The target was RNA polymerase subunit sigma-70 from unclassified Rathayibacter.

Target sequence: MSPPQSAREASFSELYEREYVSVVRFLRRRTDPERAADLAHEAFLIAWRRHDTAPSEDEAARAWLFTIARNCLLNDLRSQQRTTALTIRVAATTDAAARSPEDAIATRLDLYQAWQQLKPQHQEAIALTAWEGLDSPSAAGVLGITAVAFRLRLHRARTALRALLDPPSHQHHADSPALEAL

Starting minibinder sequence: MPLPPDRRHRFLAARLPDGSFAYVHVQFDERGRVEYAVIFYKAGTIRKFPASEVTYDPRRNAYIVDGIVFRIR

The two are predicted to dock like this:
């Protein structure tokens, strides 16, 4: 038997208030701000329709919402007759321990350019763990793959990023804290 | 002073005369002014409204959008 309508409505309001910012930030990394807001509202409309199937635990509910939001974004990209490959923006982190302003700027530009060369699936694996904070089973769920497959993809993504930051013919920078955080 | 990120929106519910529910997301700009509103209808539809179609009624402490009264508390 379904819960009373008023209890269902209160539960949806709690989910919305708790997760709206997380869903908007997830989408803002993947598309422009106005489109991200529109897609976030669309994702919550779908979540409202499916609320009886929402996971009860907060972390699982957030991953479930990211799955819905990701599907909204992919459908939106397809409807615009664009490639469905997702690109994810890097939010540049400030290196507070940089020895000089020039070193901090160069490190940030190196990471940005290496990131732009990553395959979309590698970007996505790193983003889901490093920025959305999902564990591997949850991130795998968002992508519709197994946890074992996700861990392998994440390993390959980190290896590829590290190689782009330290190519064999390039002068090696000291170990980068930003790379370890990804 | 700009509003903190978590205060740049409100999410409110209203019970309609026919017994159904609607929800509104009211978006504010960094100065606290209404930027737009989005209504979620029980029928599974969504509509966006510009700031010019969003009214704040201080007597009821409510936003009025699409003729629906969304009370704050």
């Amino acid at each position: 038997m379904s819960p009373p309508q008023s209890a269902r409505e209160a539960s949806f309001s709690e989910l919305y208030e708790r997760e709206y910012v997380s869903v908007v930030r997830f989408l803002r990394r993947r598309t422009d701000p106005e489109r991200a807001a529109d897609l976030a509202h669309e994702a919550f409309l779908i979540a409202w329709r499916r609320h009886d199937t929402a996971p009860s635990e907060d972390e699982a509910a957030r991953a479930w919402l990211f799955t819905i939001a990701r599907n909204c974004l992919l459908n939106d990209l397809r409807s615009q007759q664009r490639t469905t490959a997702l690109t994810i923006r890097v939010a540049a982190t400030t290196d507070a321990a940089a020895r000089s302003p020039e070193d901090a700027i160069a490190t940030r530009l190196d990471l940005y350019q290496a990131w732009q060369q990553l395959k979309p699936q590698h970007q996505e694996a790193i983003a889901l763990t490093a920025w959305e904070g999902l564990d591997s089973p949850s991130a795998a769920g968002v992508l519709g793959i197994t946890a074992v497959a996700f861990r392998l993809r994440l390993h390959r993504a980190r290896t590829a990023l590290r190689a782009l930051l330290d190519p064999p013919s390039h002068q090696h920078h000291a170990d980068s804290p930003a790379l370890e955080a990804l | 002073m700009p509003l903190p990120p978590d205060r740049r929106h409100r999410f409110l519910a209203a019970r309609l005369p026919d017994g159904s529910f609607a929800y509104v997301h009211v978006q504010f700009d960094e100065r606290g002014r209404v930027e737009y509103a989005v209504i979620f209808y029980k029928a599974g539809t969504i509509r966006k409204f510009p700031a010019s179609e969003v009214t704040y009624d201080p007597r009821r402490n409510a936003y009025i959008v699409d003729g629906i009264v969304f009370r704050i508390r």

All structures and outcomes here were computed, not measured in an assay.

## Variant 1: K42E

With K42E, the binder's predicted hold on the target loosened sharply. K42 sat in a binder loop and only grazed target W48, yet the glutamate variant could not be placed reliably. So slight a contact did not explain the loss, though the charge reversal may have mattered. The starting design remained the running best.

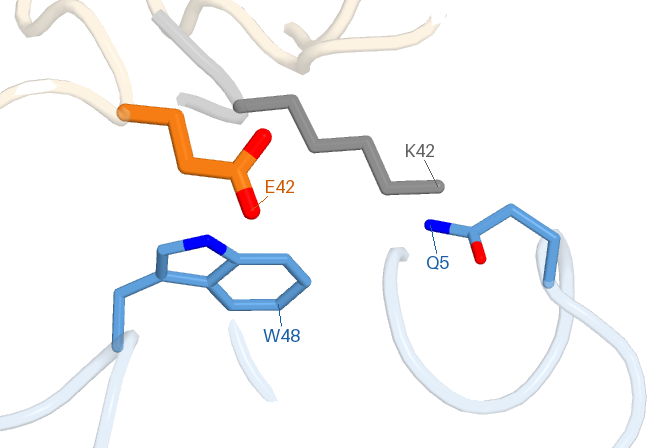
K42E near target Q5 and W48, with the old side chain gray, the new one orange and target residues blue. In every panel, a dashed line is a polar contact in that particular model; the text goes by what most predictions agree on, which may be fewer bonds.

## Variant 2: H9K

The binder with H9K was predicted to underperform the running best by a wide margin. H9, on the binder's first strand, had rested against target Y20, and with lysine no dependable binding arrangement emerged. A flexible, positively charged side chain was probably a poor partner for this patch.

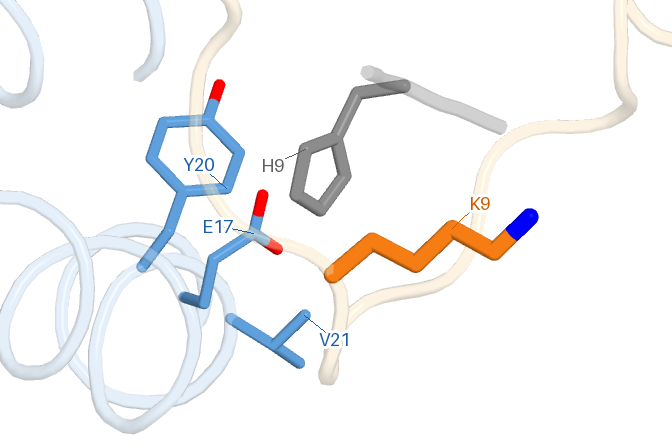
H9K, with the variant laid onto the earlier design's pose, beside target E17, Y20 and V21.

## Variant 3: H9V

My read of the prediction for H9V was a probable loss in affinity. The histidine ring that met target Y20 was again gone, and the binder's placement was again uncertain. Valine cost less than lisine's positive side chain had, perhaps because it added no charge, but it may have been too short to reach the tyrosine well.

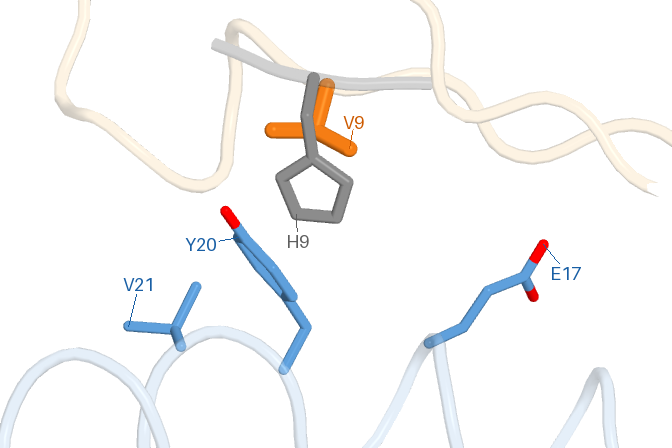
H9V beside target E17, Y20 and V21.

## Variant 4: F40V

Predicted affinity following F40V turned out far lower. From the binder's third strand, F40 had packed against Y16, H41, F44 and L45, a largely aromatic and hydrophobic patch on the target's helices. The variant had no reliable fit, and valine presumably left much of that patch uncovered.

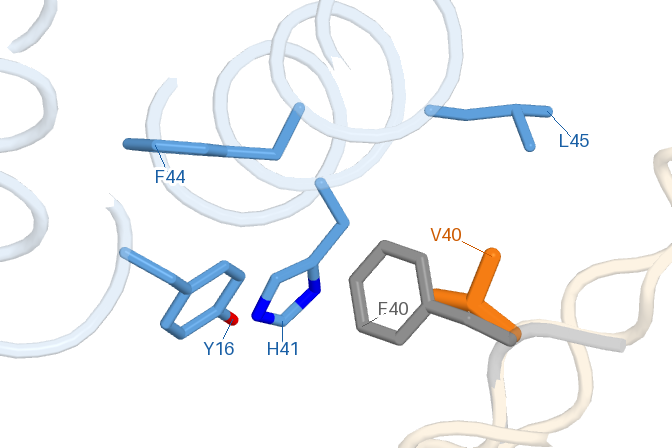
F40V among target Y16, H41, F44 and L45.

## Variant 5: Y36F

Benchmarked against the running best, the Y36F variant ranked far lower for predicted binding. Binder Y36, on the third strand, had leaned on target H41, and without its hydroxyl the complex could not be modelled with confidence. Phenylalanine kept the ring, and the tyrosine had shown no hydrogen bond to the target, so the contacts left this loss unexplained.

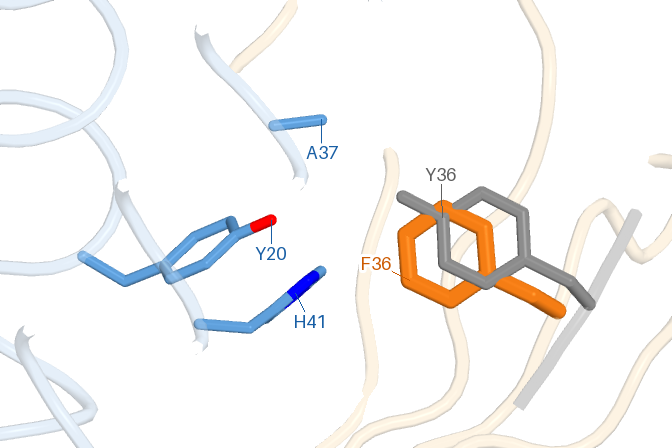
Y36F with target Y20, A37 and H41.

## Variant 6: I46L

With I46L, the binder's modelled hold on the target tightened greatly. On the binder's fourth strand, leucine met target H41 and L45, just as isoleucine had. The two side chains share a size and a hydrophobic character but branch at different carbons, so the gain probably came from a closer fit to the same helical surface. I46L was carried forward as the running best.

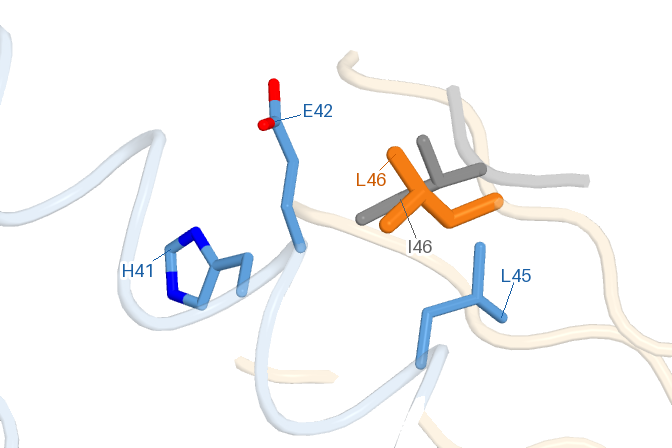
I46L alongside target H41, E42 and L45.

## Variant 7: H25N

The binder with H25N fell far short of the running best in predicted binding. H25, on the binder's second strand, had hydrogen-bonded to target Y16 while nestling against Y16, Y20 and H41. The asparagine variant found no convincing position on the target. An amide can also form hydrogen bonds, but it probably lacked the reach and packing surface of the histidine ring.

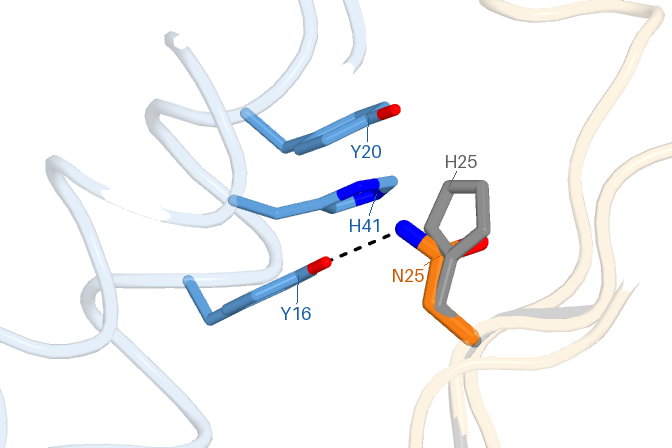
H25N among target Y16, Y20 and H41.

## Variant 8: F11Y

I read F11Y as a probable large loss in computed affinity. Binder F11, on the first strand, had lain against target F12, S13, Y16 and E17, whereas the tyrosine variant could not be confidently positioned. The added hydroxyl may have crowded a snug site or been buried without a hydrogen-bonding partner.

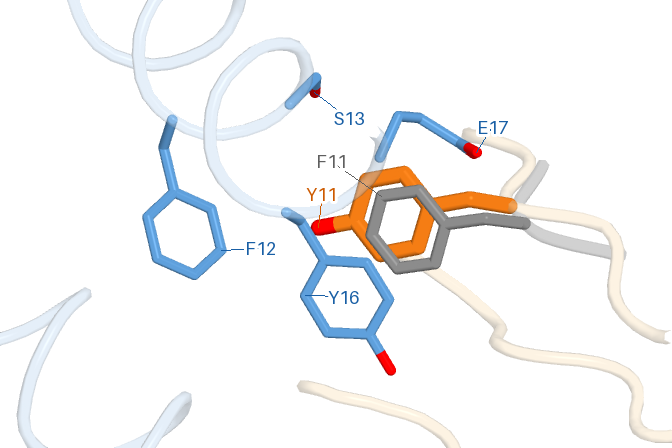
F11Y with target F12, S13, Y16 and E17.

## Variant 9: Y41W

Computed affinity following Y41W came out lower. Binder Y41, on the third strand, had only brushed target W48, and tryptophan made no lasting contact with the target. The larger ring added no interface, and the contacts offered little explanation for the decline.

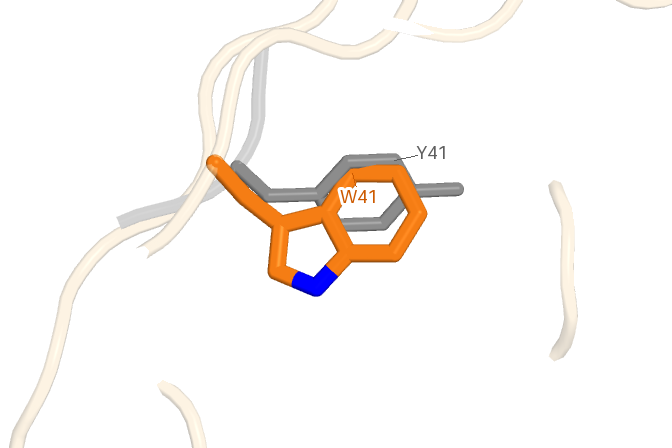
Y41W, with no target residue close enough to be drawn.

## Variant 10: Y23F

Set against the running best, the Y23F variant ranked higher for predicted binding. Y23, on the binder's second strand, had hydrogen-bonded to the backbone of target E9 and packed against E9 and F12. Phenylalanine gave up that bond, kept both packing partners and also reached target W48, while binder F21 picked up target Q5. Losing the hydroxyl may have let the ring settle better among the target's aromatic residues. Y23F joined I46L in the running best.

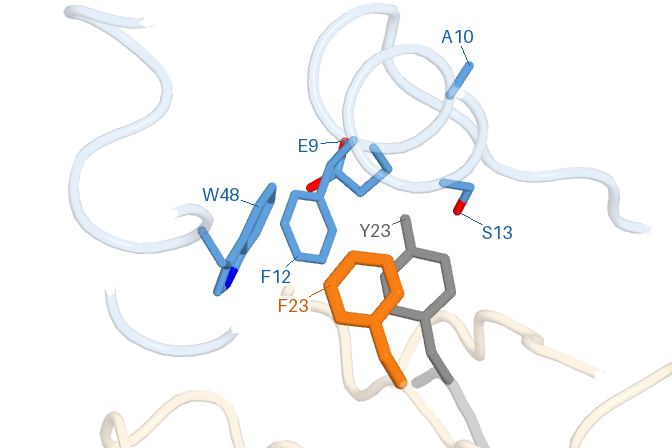
Y23F near target E9, F12, S13 and W48.

## Variant 11: A13P

With A13P, the binder's predicted hold was essentially unchanged. A13, on the binder's first strand, had skimmed target S13, and proline rested on target E9 instead. Proline often fits strands poorly, so a backbone cost may have offset the new contact, or neither may have mattered much. The change was not kept.

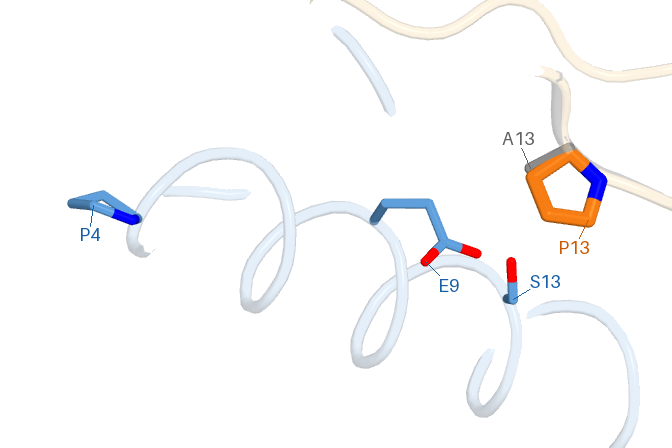
A13P near target P4, E9 and S13.

## Variant 12: F23N

The binder with F23N was predicted to trail the running best badly. Binder F23 had covered target E9, F12 and W48, whereas asparagine made only glancing contact with target S13. A small polar amide was apparently no substitute for a broad nonpolar face beside the target's aromatic rings.

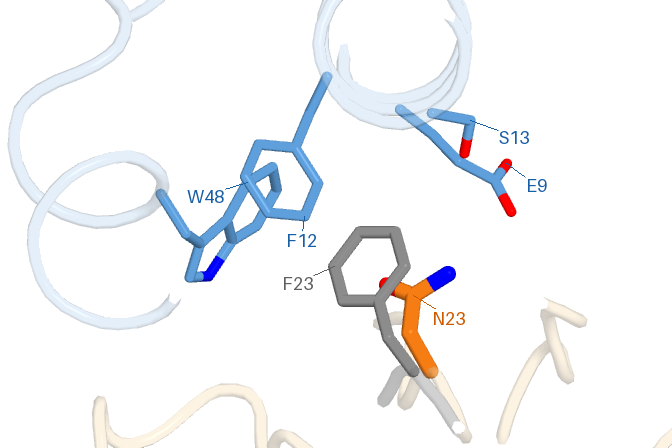
F23N with target E9, F12, S13 and W48.

## Variant 13: H9L

My read on H9L was that it probably made no real difference to predicted affinity. In the running best, binder H9 hydrogen-bonded to target E17 as well as touching Y20. Leucine kept only the Y20 contact, and binder H25 lost its contact with target H41. Together with the lysine and valine results, which came from the starting design, this suggested that an uncharged side chain long enough to cover the tyrosine was sufficient. Histidine stayed.

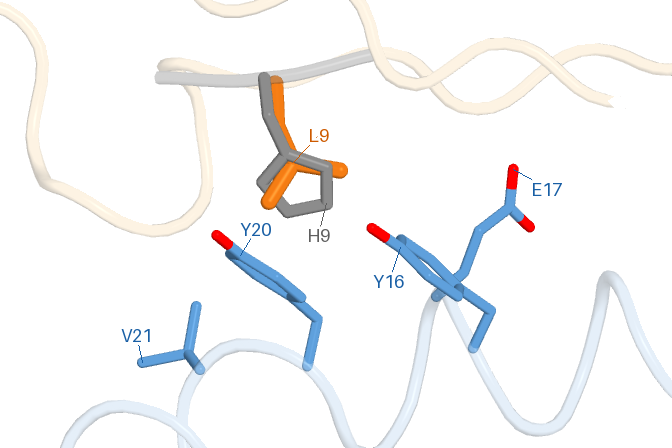
H9L beside target Y16, E17, Y20 and V21.

## Variant 14: V38H

Modelled affinity following V38H turned out much lower. Binder V38, on the third strand, had sat against target H41, and with histidine there the binding geometry became uncertain. Binder H25, Y36, F40 and L46 also surrounded that target residue, so there was probably little room for a larger, more polar side chain.

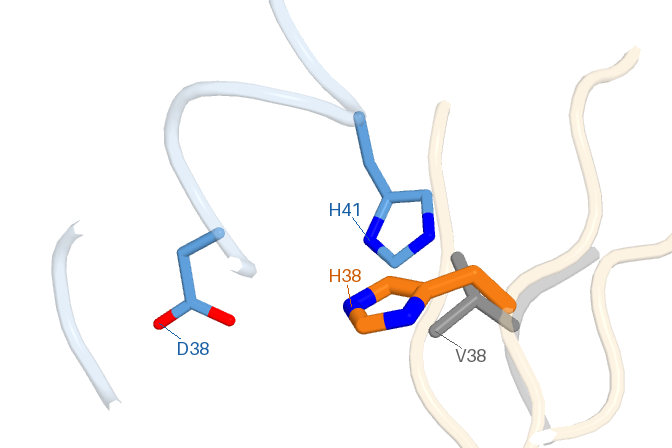
V38H next to target D38 and H41.

## Variant 15: F23L

Compared with the running best, the F23L variant ranked far lower for predicted binding. Leucine held on to target F12 but lost E9 and W48, and the binder shifted. Binder D6 gained packing with target V21 and binder F11 with target E17, while binder H25 parted from target H41. Hydrophobicity alone seemed insufficient at position 23, where the reach of a flat ring probably helped seat the binder.

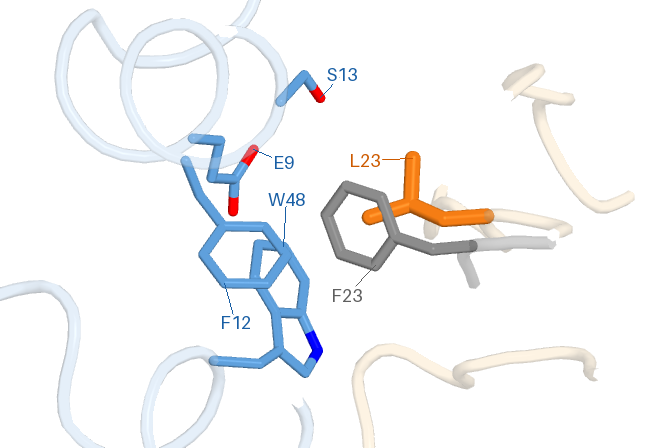
F23L with target E9, F12, S13 and W48.

## Variant 16: R15Q

With R15Q, the binder's expected hold on the target stayed about the same. Neither arginine nor glutamine at this first-strand position engaged the target consistently, which probably explained why removing the charge mattered so little. The running best kept R15.

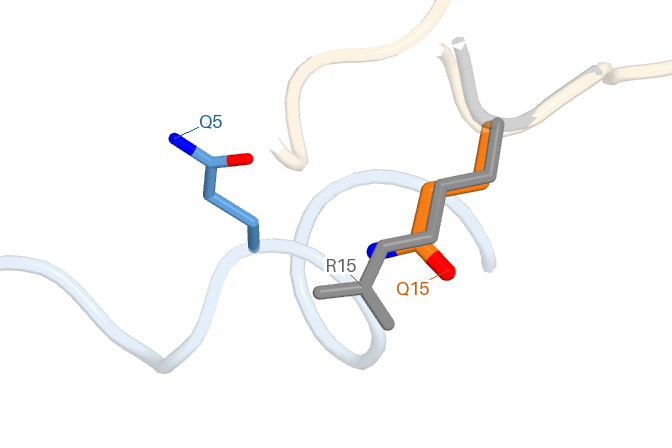
R15Q with target Q5.

## Variant 17: R7V

The binder with R7V roughly matched the running best in predicted binding. R7, in a binder loop, had touched target V21 while sitting near the like charge of target R25, and valine made no persistent contact. Relief from repulsion may have balanced the lost packing, or both may have been minor. The change was not carried forward.

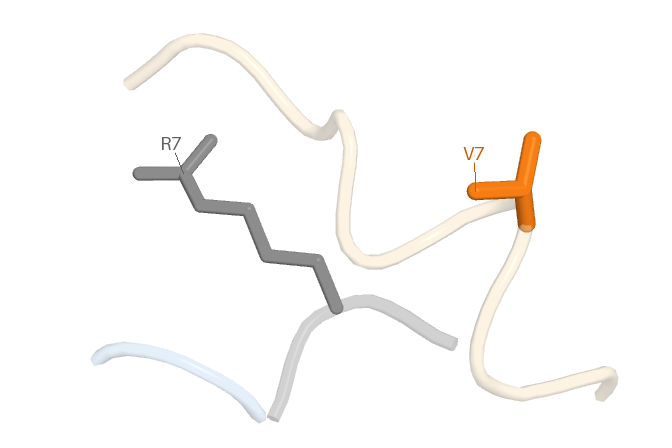
R7V, with the old binder laid onto the new pose and no target residue close enough to be drawn.

## The final design

The overall best was I46L+Y23F. It ranked far above the starting design for predicted binding, and its interface was modelled with confidence.

Final sequence: MPLPPDRRHRFLAARLPDGSFAFVHVQFDERGRVEYAVIFYKAGTLRKFPASEVTYDPRRNAYIVDGIVFRIR

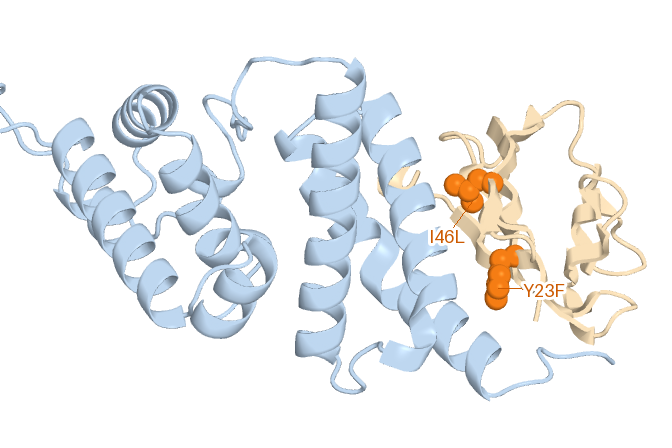
The whole final complex, with the target pale blue, the binder pale orange and the side chains changed by I46L+Y23F as orange spheres.

## What this target wanted

The predictions favored binder strands that laid aromatic and hydrophobic side chains across the target's helices. One cluster centered on target H41. There, binder F40 also spanned target Y16, F44 and L45, and binder H25 combined ring packing with a hydrogen bond to target Y16. Around them, the binder did best with tyrosine at 36, a compact valine at 38 and leucine rather than isoleucine at 46. Binder G44 added a backbone hydrogen bond to target R49, though that position was never varied.

A second cluster formed around target F12, where the predictions favored phenylalanine over tyrosine at binder positions 11 and 23. Position 23 appeared to need a ring, and did best with one that reached target W48, even at the price of a hydrogen bond. Opposite target Y20, binder position 9 accepted histidine or leucine.

The predictions argued against replacing the binder's rings at 23, 25 or 40 with smaller side chains, and against histidine at 38, lysine or valine at 9, tryptophan at 41 and glutamate at 42. Hydroxyls had to be judged site by site, since removing one helped at 23 but was very costly at 36. The changes tried at binder positions 7, 13 and 15 were tolerated but brought no predicted gain.